# Substitutions in a nanobody against a putative pterin-4-alpha-carbinolamine dehydratase

The starting design was a 120-residue nanobody (VHH), modelled against a helical surface and the N-terminal segment of a putative pterin-4-alpha-carbinolamine dehydratase. Every structure and outcome described here was computed, and none was measured.

Target sequence: MDLTRKSCVPCREGAPVLEGEELNRFLTLVSSGWKLTDSGRKLKCDFKFGNFRTALDFVNRVGEIAEAEGHHPDISIYSYNHVRLILYTYKIGGLHENDFILAAKIDALTGEFTDQPLR

Starting nanobody: QLQLVESGGGLVQAGGSLRLSCTASGFTLSMGWFRQGPGKEREFVASISWLGKRIYYADSVKGRFTISRDNAKNTLYLQMNSLKSEDTAVYYCAASLSDASRDEERYRYWGKGTRVTVSS

This is the structural model for those sequences.
């Protein structure tokens, strides 16, 4: 299944959080650079670029995807050329399919900027 | 939401050249050109990723057509050289928030098309 063919949809309060086998299935559909954090409630990926300008350009393209999907990551630029993305669905306090749809679209963008994310 | 508007179509003699443009109203990750000739199914022509790391062409146009994009202008181009009568078609601009592909089902956004007629 290719998550990039899907679009994020509004998530209602009280929707179930992804966990267990279903969560693990979604993890197989995104880059191995995405790791679970916060007791499985968040998805994190770290990137290192050649310079600050490239890191900032990547962040701006991630922002464009997020605006088009209506679903937004936490974004940090640090150590001048490092970027951390954190995905989760605030309304349910955990992971939703939308988080994985966005991660998969960011993976496609990552291939334009780097060959692989940092571990 | 996202709008794609093609331009540059018209009548041209065989062996001639034509340049198509497609302006997007916002960010797209990959873009492509498809075409539908008279009485035929729509077919892939060319596609390009955001920074051009991946570019694909249909065999029938390889060497004659060049796809490019200007991200500052949100504009996709198709330079068509050595045109043949079989290139007569409506040319559609397509865009996606996924990687470049030959598969039309990967593209969610479509223009209304611009007509190209190649006379012998």
């Amino acid at each position: 299944m290719d998550l990039t063919r899907k679009s994020c949809v509004p998530c209602r309060e009280g929707a179930p959080v992804l966990e267990g086998e279903e969560l693990n299935r979604f993890l197989t559909l995104v880059s191995s650079g995405w790791k679970l954090t916060d007791s499985g409630r968040k998805l994190k990926c770290d990137f290192k670029f050649g310079n600050f300008r490239t890191a900032l350009d990547f962040v701006n393209r991630v922002g464009e995807i997020a605006e088009a999907e209506g679903h937004h990551p936490d974004i940090s630029i640090y150590s001048y050329n490092h970027v951390r993305l954190i995905l989760y669905t605030y309304k349910i306090g955990g992971l939703h399919e939308n988080d994985f749809i966005l991660a998969a679209k960011i993976d496609a963008l990552t291939g334009e900027f780097t060959d692989q994310p940092l571990r | 939401q996202l709008q794609l508007v093609e331009s540059g179509g018209g009548l041209v003699q065989a062996g001639g050249s034509l340049r198509l443009s497609c302006t997007a109203s916002g960010f797209t990750l990959s873009m492509g050109w498809f075409r539908q000739g008279p009485g035929k199914e729509r077919e892939f022509v060319a596609s390009i990723s955001w920074l051009g790391k991946r570019i694909y062409y249909a065999d029938s146009v390889k060497g004659r057509f060049t796809i490019s994009r200007d991200n500052a202008k949100n504009t996709l181009y198709l330079q068509m050289n050595s045109l043949k009568s079989e290139d007569t078609a409506v040319y559609y601009c397509a865009a996606s928030l996924s990687d470049a592909s030959r598969d039309e089902e990967r593209y969610r956004y479509w223009g209304k098309g611009t007509r190209v007629t190649v006379s012998s």

Residues are numbered sequentially along each chain, not by an antibody scheme. In the binder's first loop, F27 rested on target E64, and L29 lay against target A108 and L109. The second loop gathered around target E112: binder S49 and the backbone of L51 hydrogen-bonded to it, W50, L51 and K53 pressed against it, and R54 formed a salt bridge with it. Binder W50 also touched target R61.

In the binder's third loop, S98 met target T4, D103 and E105 formed salt bridges with target R5, and R106 paired with target D2. Like charges also came close, with binder D99 near target E112 and binder R106 against target R5.

Each variant was made from, and compared with, the best design so far, called the reference. All substitutions were in the binder.

## R54K + D99R + R106Y

The variant R54K + D99R + R106Y ranked higher than the starting design and became the reference. Binder K54 lost the arginine's salt bridge to target E112 and found no lasting contact. Position 99 exchanged its proximity to that same acid for a salt bridge with target D2. Binder Y106 hydrogen-bonded to target D2 and lay against both D2 and R5, without the positive charge that R106 had brought close to the target's arginine. Relief of the like-charge pairings probably helped, although no single substitution could be credited.

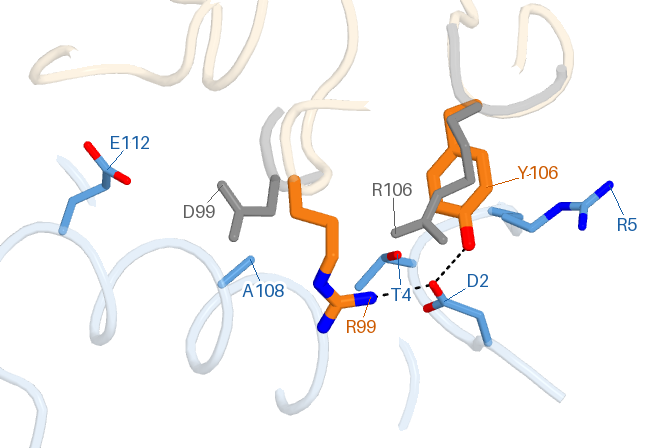
R106Y and D99R near target D2, T4, R5 and E112, with old side chains in gray, new ones in orange and target residues in blue. Dashes in these pictures mark polar contacts in a single prediction; only those that persist from model to model count as bonds in the text.

## L97T

L97T left the ranking about level and was not carried forward. The leucine had rested on target A68, whereas threonine hydrogen-bonded to target E69 and K105. Binder S98 and R108 also gained hydrogen bonds to the backbone of target T4 and A68, respectively. Polar groups must give up water to pair with each other, so the new bonds may only have offset the lost nonpolar contact.

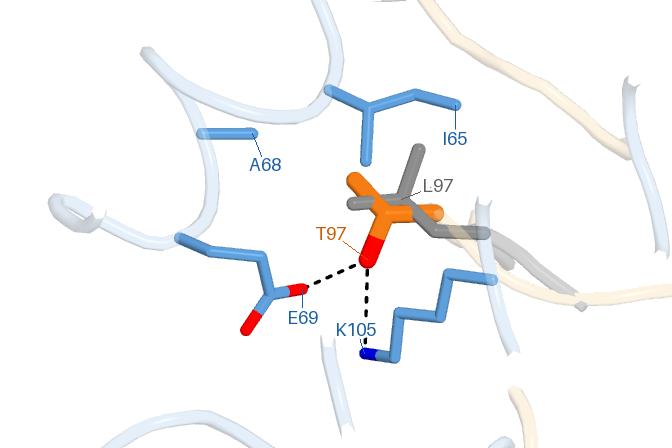
L97T beside target I65, A68, E69 and K105.

## L97W + A100P + Y106Q

With L97W + A100P + Y106Q, the design ranked lower. In the reference, binder L97 touched target A68, Y106 engaged target D2 and R5, and A100 had no stable partner. The variant could not be placed reliably, so its contacts were unknown. Extra bulk at 97, a backbone constrained by proline or the loss of the ring at 106 could each have contributed.

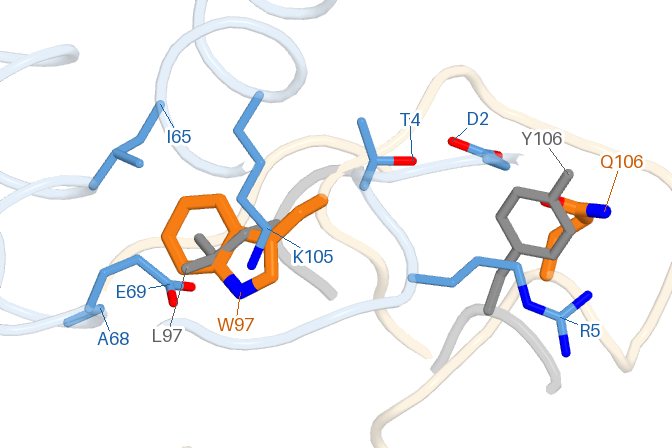
L97W and Y106Q with target D2, R5, A68 and K105.

## S49R

S49R ranked below the reference. The small serine had hydrogen-bonded to target E112, and with arginine no dependable binding arrangement emerged. Although its charge complements a glutamate, arginine may have been too long for a position where a short hydroxyl already reached the acid.

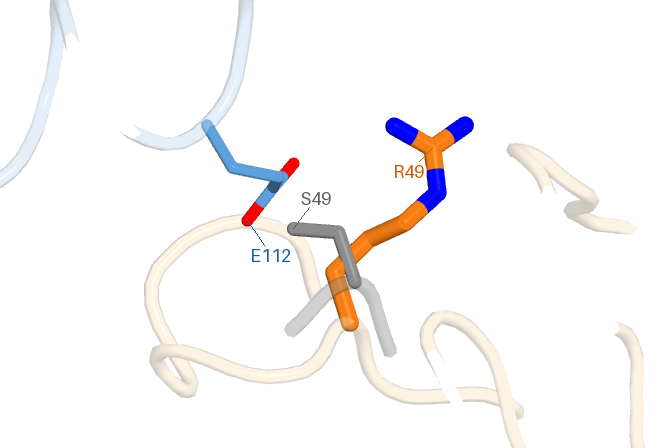
S49R next to target E112.

## L29F + K53T + D103L

The modelled interface deteriorated sharply with L29F + K53T + D103L. Binder L29 had contacted target A108 and L109, K53 had lain along target E112, and D103 had only grazed target R5. The variant's placement was too uncertain to assign new contacts. Phenylalanine might have crowded the leucine's site, or threonine fallen short of the lysine's reach, but these effects were not separated.

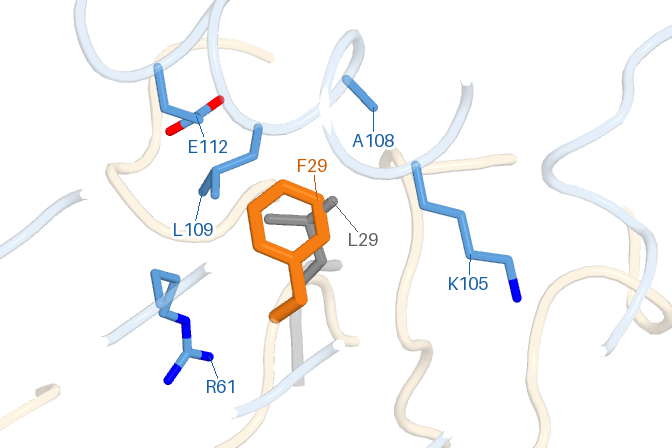
L29F among target R61, K105, A108, L109 and E112.

## R108W

R108W lowered the ranking. The arginine had hydrogen-bonded to target S7 and formed a salt bridge with target E69, while sitting near the positive target K105. No trustworthy pose was found with tryptophan. Removing the like-charge pairing apparently did not compensate for putting a bulky, neutral ring in these polar surroundings.

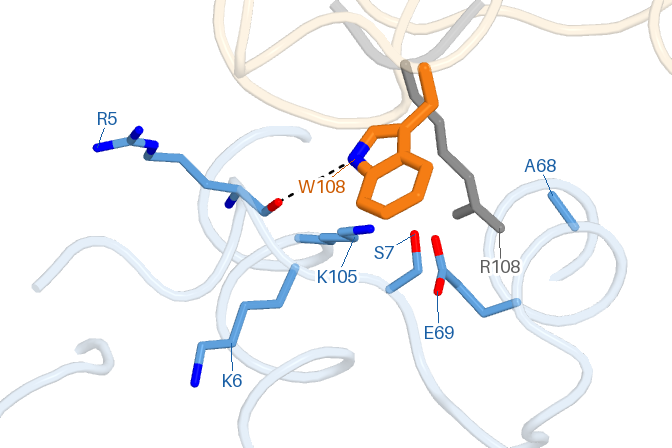
R108W with target K6, S7, E69 and K105.

## F27D + L29R + R108K

The combination F27D + L29R + R108K ranked far lower. Binder F27 had lain against target R61 and E64, L29 against target A108 and L109, and R108 had bonded to target S7 and E69. The new contacts could not be established. Charging two hydrophobic contact residues was a plausible cause, because burying a charge is costly, though the lysine may also have mattered.

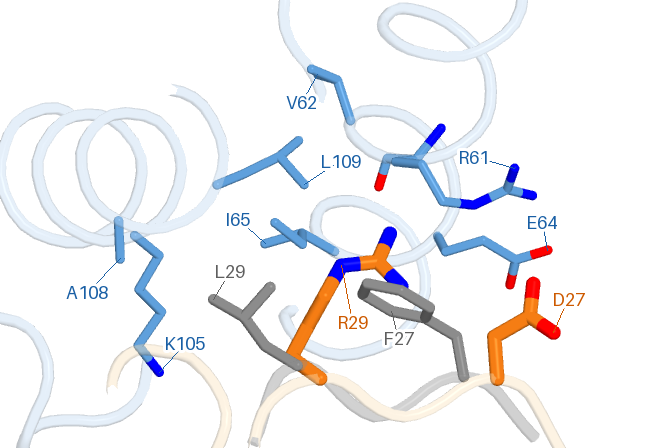
L29R and F27D, laid onto the earlier design's pose, near target R61, E64, A108 and L109.

## S98I + Y106Q + R108Q

S98I + Y106Q + R108Q also fell far below the reference. It replaced the binder's serine at target T4, its tyrosine at target D2 and R5, and its arginine at target S7 and E69. The model settled on no convincing complex. Altering several contacts with the target's N-terminal segment at once may have left the third loop poorly anchored.

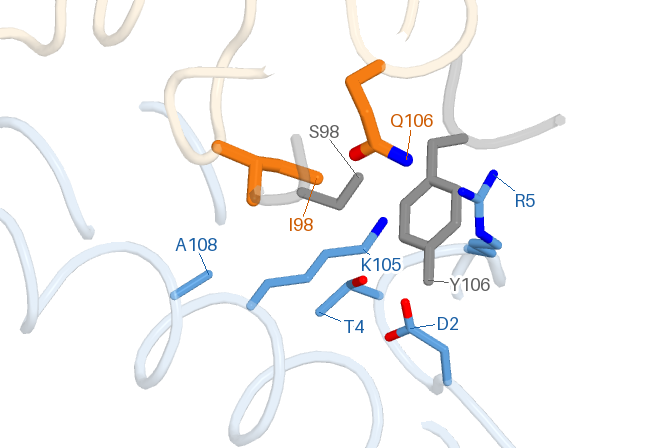
S98I and Y106Q near target D2, T4 and R5.

## S98Y

On its own, S98Y ranked far lower. Serine had fitted against target T4, while the tyrosine variant had no well-defined position on the target. A large aromatic ring probably needed more room than this site offered.

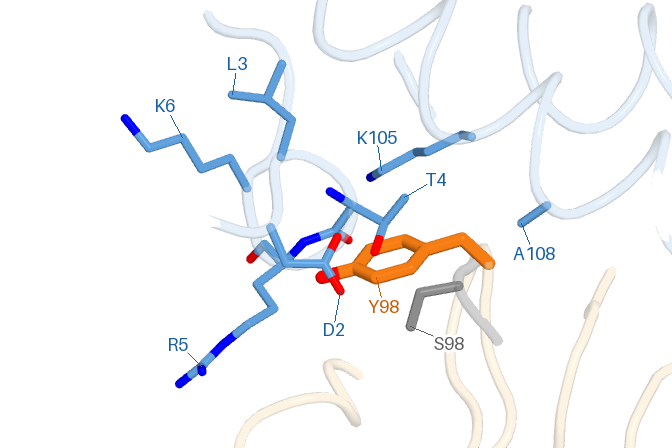
S98Y, laid onto the earlier design's pose, with target T4, R5, K105 and A108.

## S98T

S98T made no appreciable difference to the ranking, and the reference kept its serine. Threonine preserved the contact with target T4 and added a hydrogen bond to it, while binder K53 gained a contact with target D115. Set beside the tyrosine result, this suggested that position 98 suited a small hydroxyl side chain, with room for an extra methyl group.

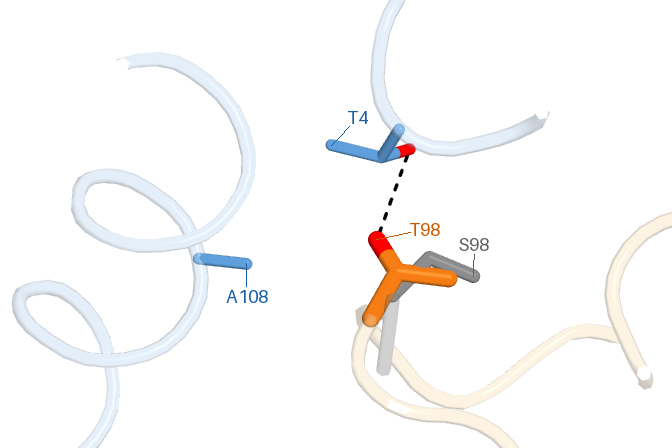
S98T with target T4 and A108.

## L51K

The modelled interface improved with L51K, which was carried into the new reference. Leucine and lysine both lay against target E112 and hydrogen-bonded to it through the backbone, so the contacts did not explain the gain. A positive charge near the acid may have been favorable, but no salt bridge appeared.

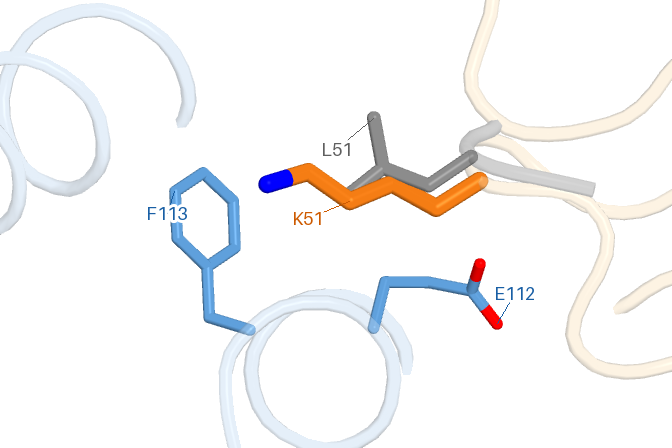
L51K beside target E112 and F113.

## W50M + Y106W + R108T

W50M + Y106W + R108T ranked far lower than the updated reference. Binder W50 had contacted target R61 and E112, with a backbone hydrogen bond to the latter. Methionine touched target L109, E112 and F113, giving up both that bond and target R61. Binder W106 still covered target D2 and R5 but lacked the tyrosine's hydrogen bond. Binder T108 made no lasting contact, where the arginine in this reference had only brushed target K6 and S7.

Elsewhere, binder L97 moved from target A68 to K105, binder K51 reached target F113, and binder S98 hydrogen-bonded to target T4. The losses at 50 and 106 may have outweighed these additions, though the cause could not be assigned to one substitution.

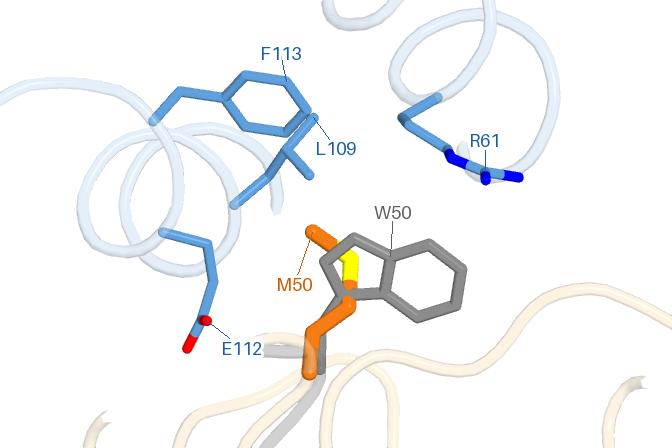
W50M among target R61, L109, E112 and F113.

## Y106Q

Tested alone, Y106Q ranked lower. Glutamine hydrogen-bonded to target T4, as binder S98 now did too, but the tyrosine's hydrogen bond to target D2 and its contacts with target D2 and R5 disappeared. A flexible amide seemed a poor replacement for a ring that could cover both residues while presenting a hydroxyl to the acid.

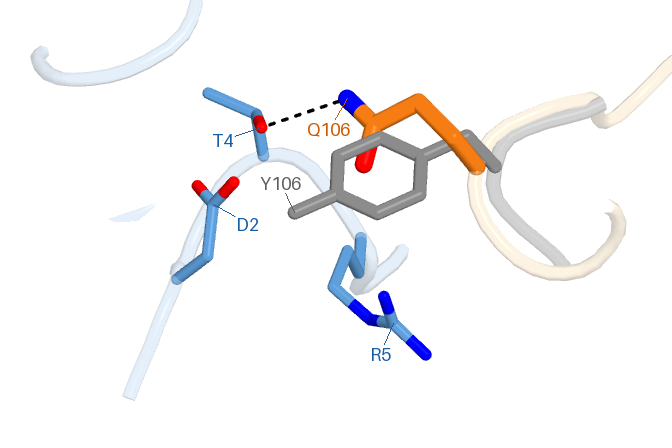
Y106Q with target D2, T4 and R5.

## Y106D

With Y106D, the modelled interface deteriorated. In place of the tyrosine's contacts, aspartate formed a salt bridge with target R5 but brought a negative charge close to target D2. Binder S98 gained a hydrogen bond to target T4, and binder L97 lost touch with target A68. This mirrored the original R106: either charge met one opposite and one like charge here, which probably favored the neutral tyrosine.

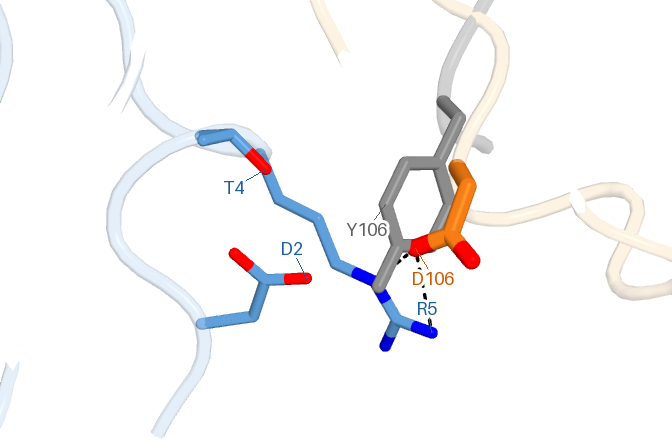
Y106D near target D2, T4 and R5.

## S49K

S49K dropped the design far down the ranking. It removed the hydroxyl that had bonded to target E112, and the resulting complex was too uncertain to interpret. Both long, positive side chains had now ranked below serine, suggesting that fit mattered more at position 49 than charge complementarity.

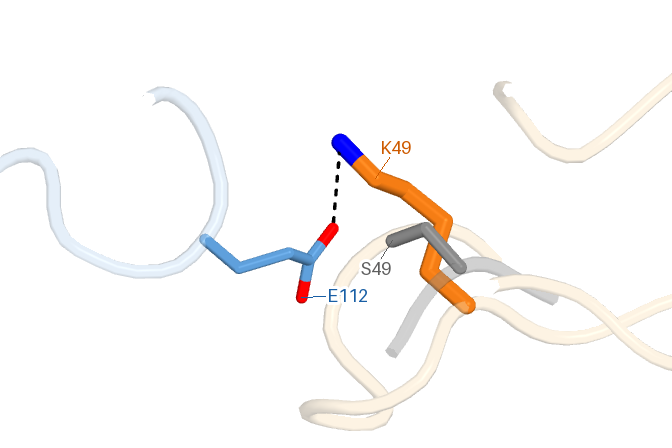
S49K beside target E112.

## L29I

The modelled interface deteriorated greatly with L29I. Leucine had contacted target A108 and L109, whereas isoleucine contacted target I65 and L109. Isoleucine branches closer to the backbone, which may have disturbed the seating of the loop. The modest shift in contacts did not by itself account for so large a decline.

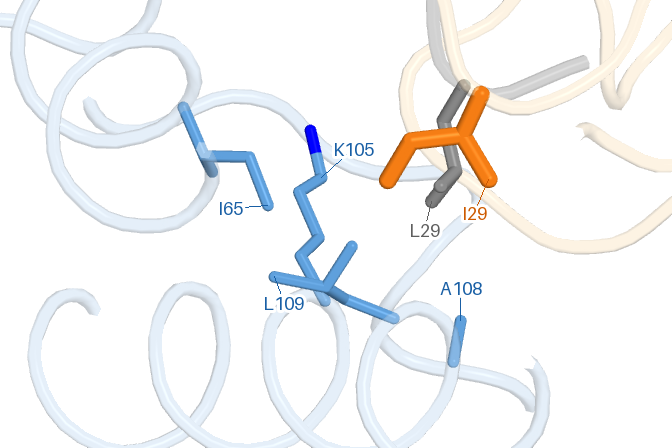
L29I with target I65, K105, A108 and L109.

## F27N

F27N ranked far below the reference. The phenylalanine had spread across target R61, E64 and I65, and without it the binder had no reliable placement. Arginine and glutamate have nonpolar stems beneath their charged tips, and together with isoleucine these probably offered a surface better matched to a broad ring than to a small amide. The earlier variant containing F27D was consistent with this reading.

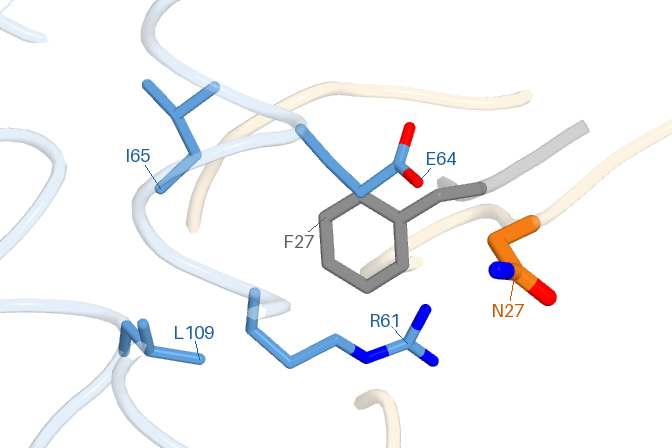
F27N near target R61, E64, I65 and L109.

## W50Y

W50Y ranked higher and became the reference. Tyrosine retained the tryptophan's contacts with target R61 and E112, including the backbone hydrogen bond to the glutamate. Binder K51 gained contact with target F113, and binder L97 and R99 gained backbone hydrogen bonds to target K105 and T4, respectively. Binder L29 lost its contact with target A108. The smaller ring may have let the loops settle more favorably while keeping an aromatic surface against target R61.

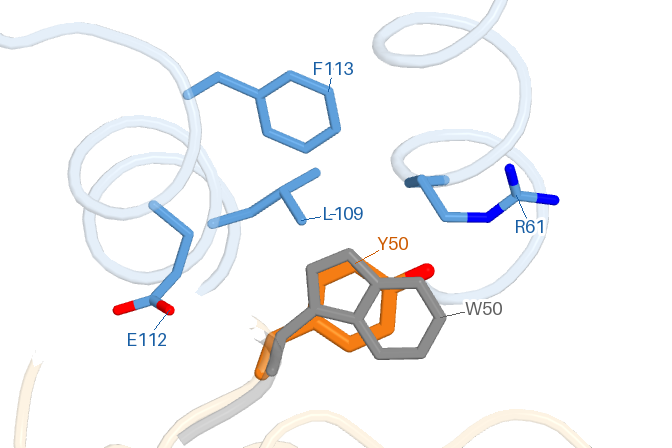
W50Y among target R61, L109, E112 and F113.

## W50Y + L51K + R54K + D99R + R106Y

The best design overall carried these five substitutions and ranked far higher than the start. Its interface was predicted with moderate confidence.

Final nanobody: QLQLVESGGGLVQAGGSLRLSCTASGFTLSMGWFRQGPGKEREFVASISYKGKKIYYADSVKGRFTISRDNAKNTLYLQMNSLKSEDTAVYYCAASLSRASRDEEYYRYWGKGTRVTVSS

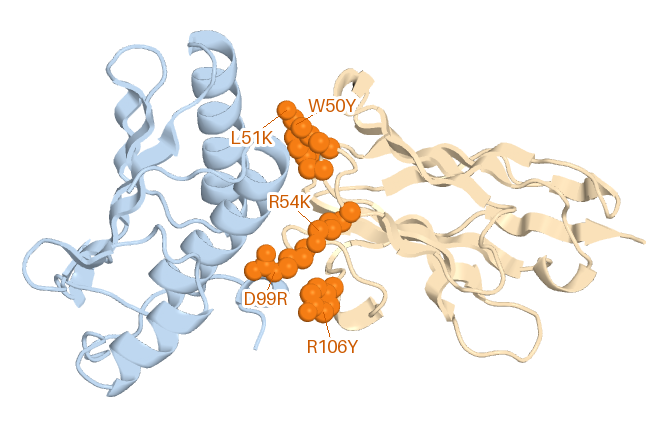
The whole final complex, with the target in pale blue, the binder in pale orange and side chains that differ from the start as orange spheres.

## What the predictions favored at this target

On the target's helices, the predictions favored hydrophobic side chains of particular shapes: an aromatic ring at binder position 27 across target R61, E64 and I65, and leucine at binder position 29 against target L109. Variants with polar or charged residues at these positions ranked far lower, as did the seemingly conservative L29I.

Around target E112, they favored a small hydrogen-bonding serine at binder position 49, backbone hydrogen bonds from binder Y50, K51 and G52, and contact from binder K53. Tyrosine was preferred to tryptophan at 50, and lysine to leucine at 51. Positive charge was not generally useful near this acid: arginine and lysine were disfavored at 49, and the best design did without the salt bridge from 54.

At the target's N-terminal segment, the favored arrangement had binder R99 paired with target D2, a small serine or threonine at binder position 98 against target T4, and tyrosine at binder position 106 spanning target D2 and R5. Binder position 97 accepted leucine or threonine. Binder R108, which ended up hydrogen-bonded to the backbone of target R5, appeared worth keeping, although only its replacement by tryptophan was tested alone. The predictions argued against a bulky ring at 98 or 108, and against trading the tyrosine at 106 for a flexible amide or a charged side chain.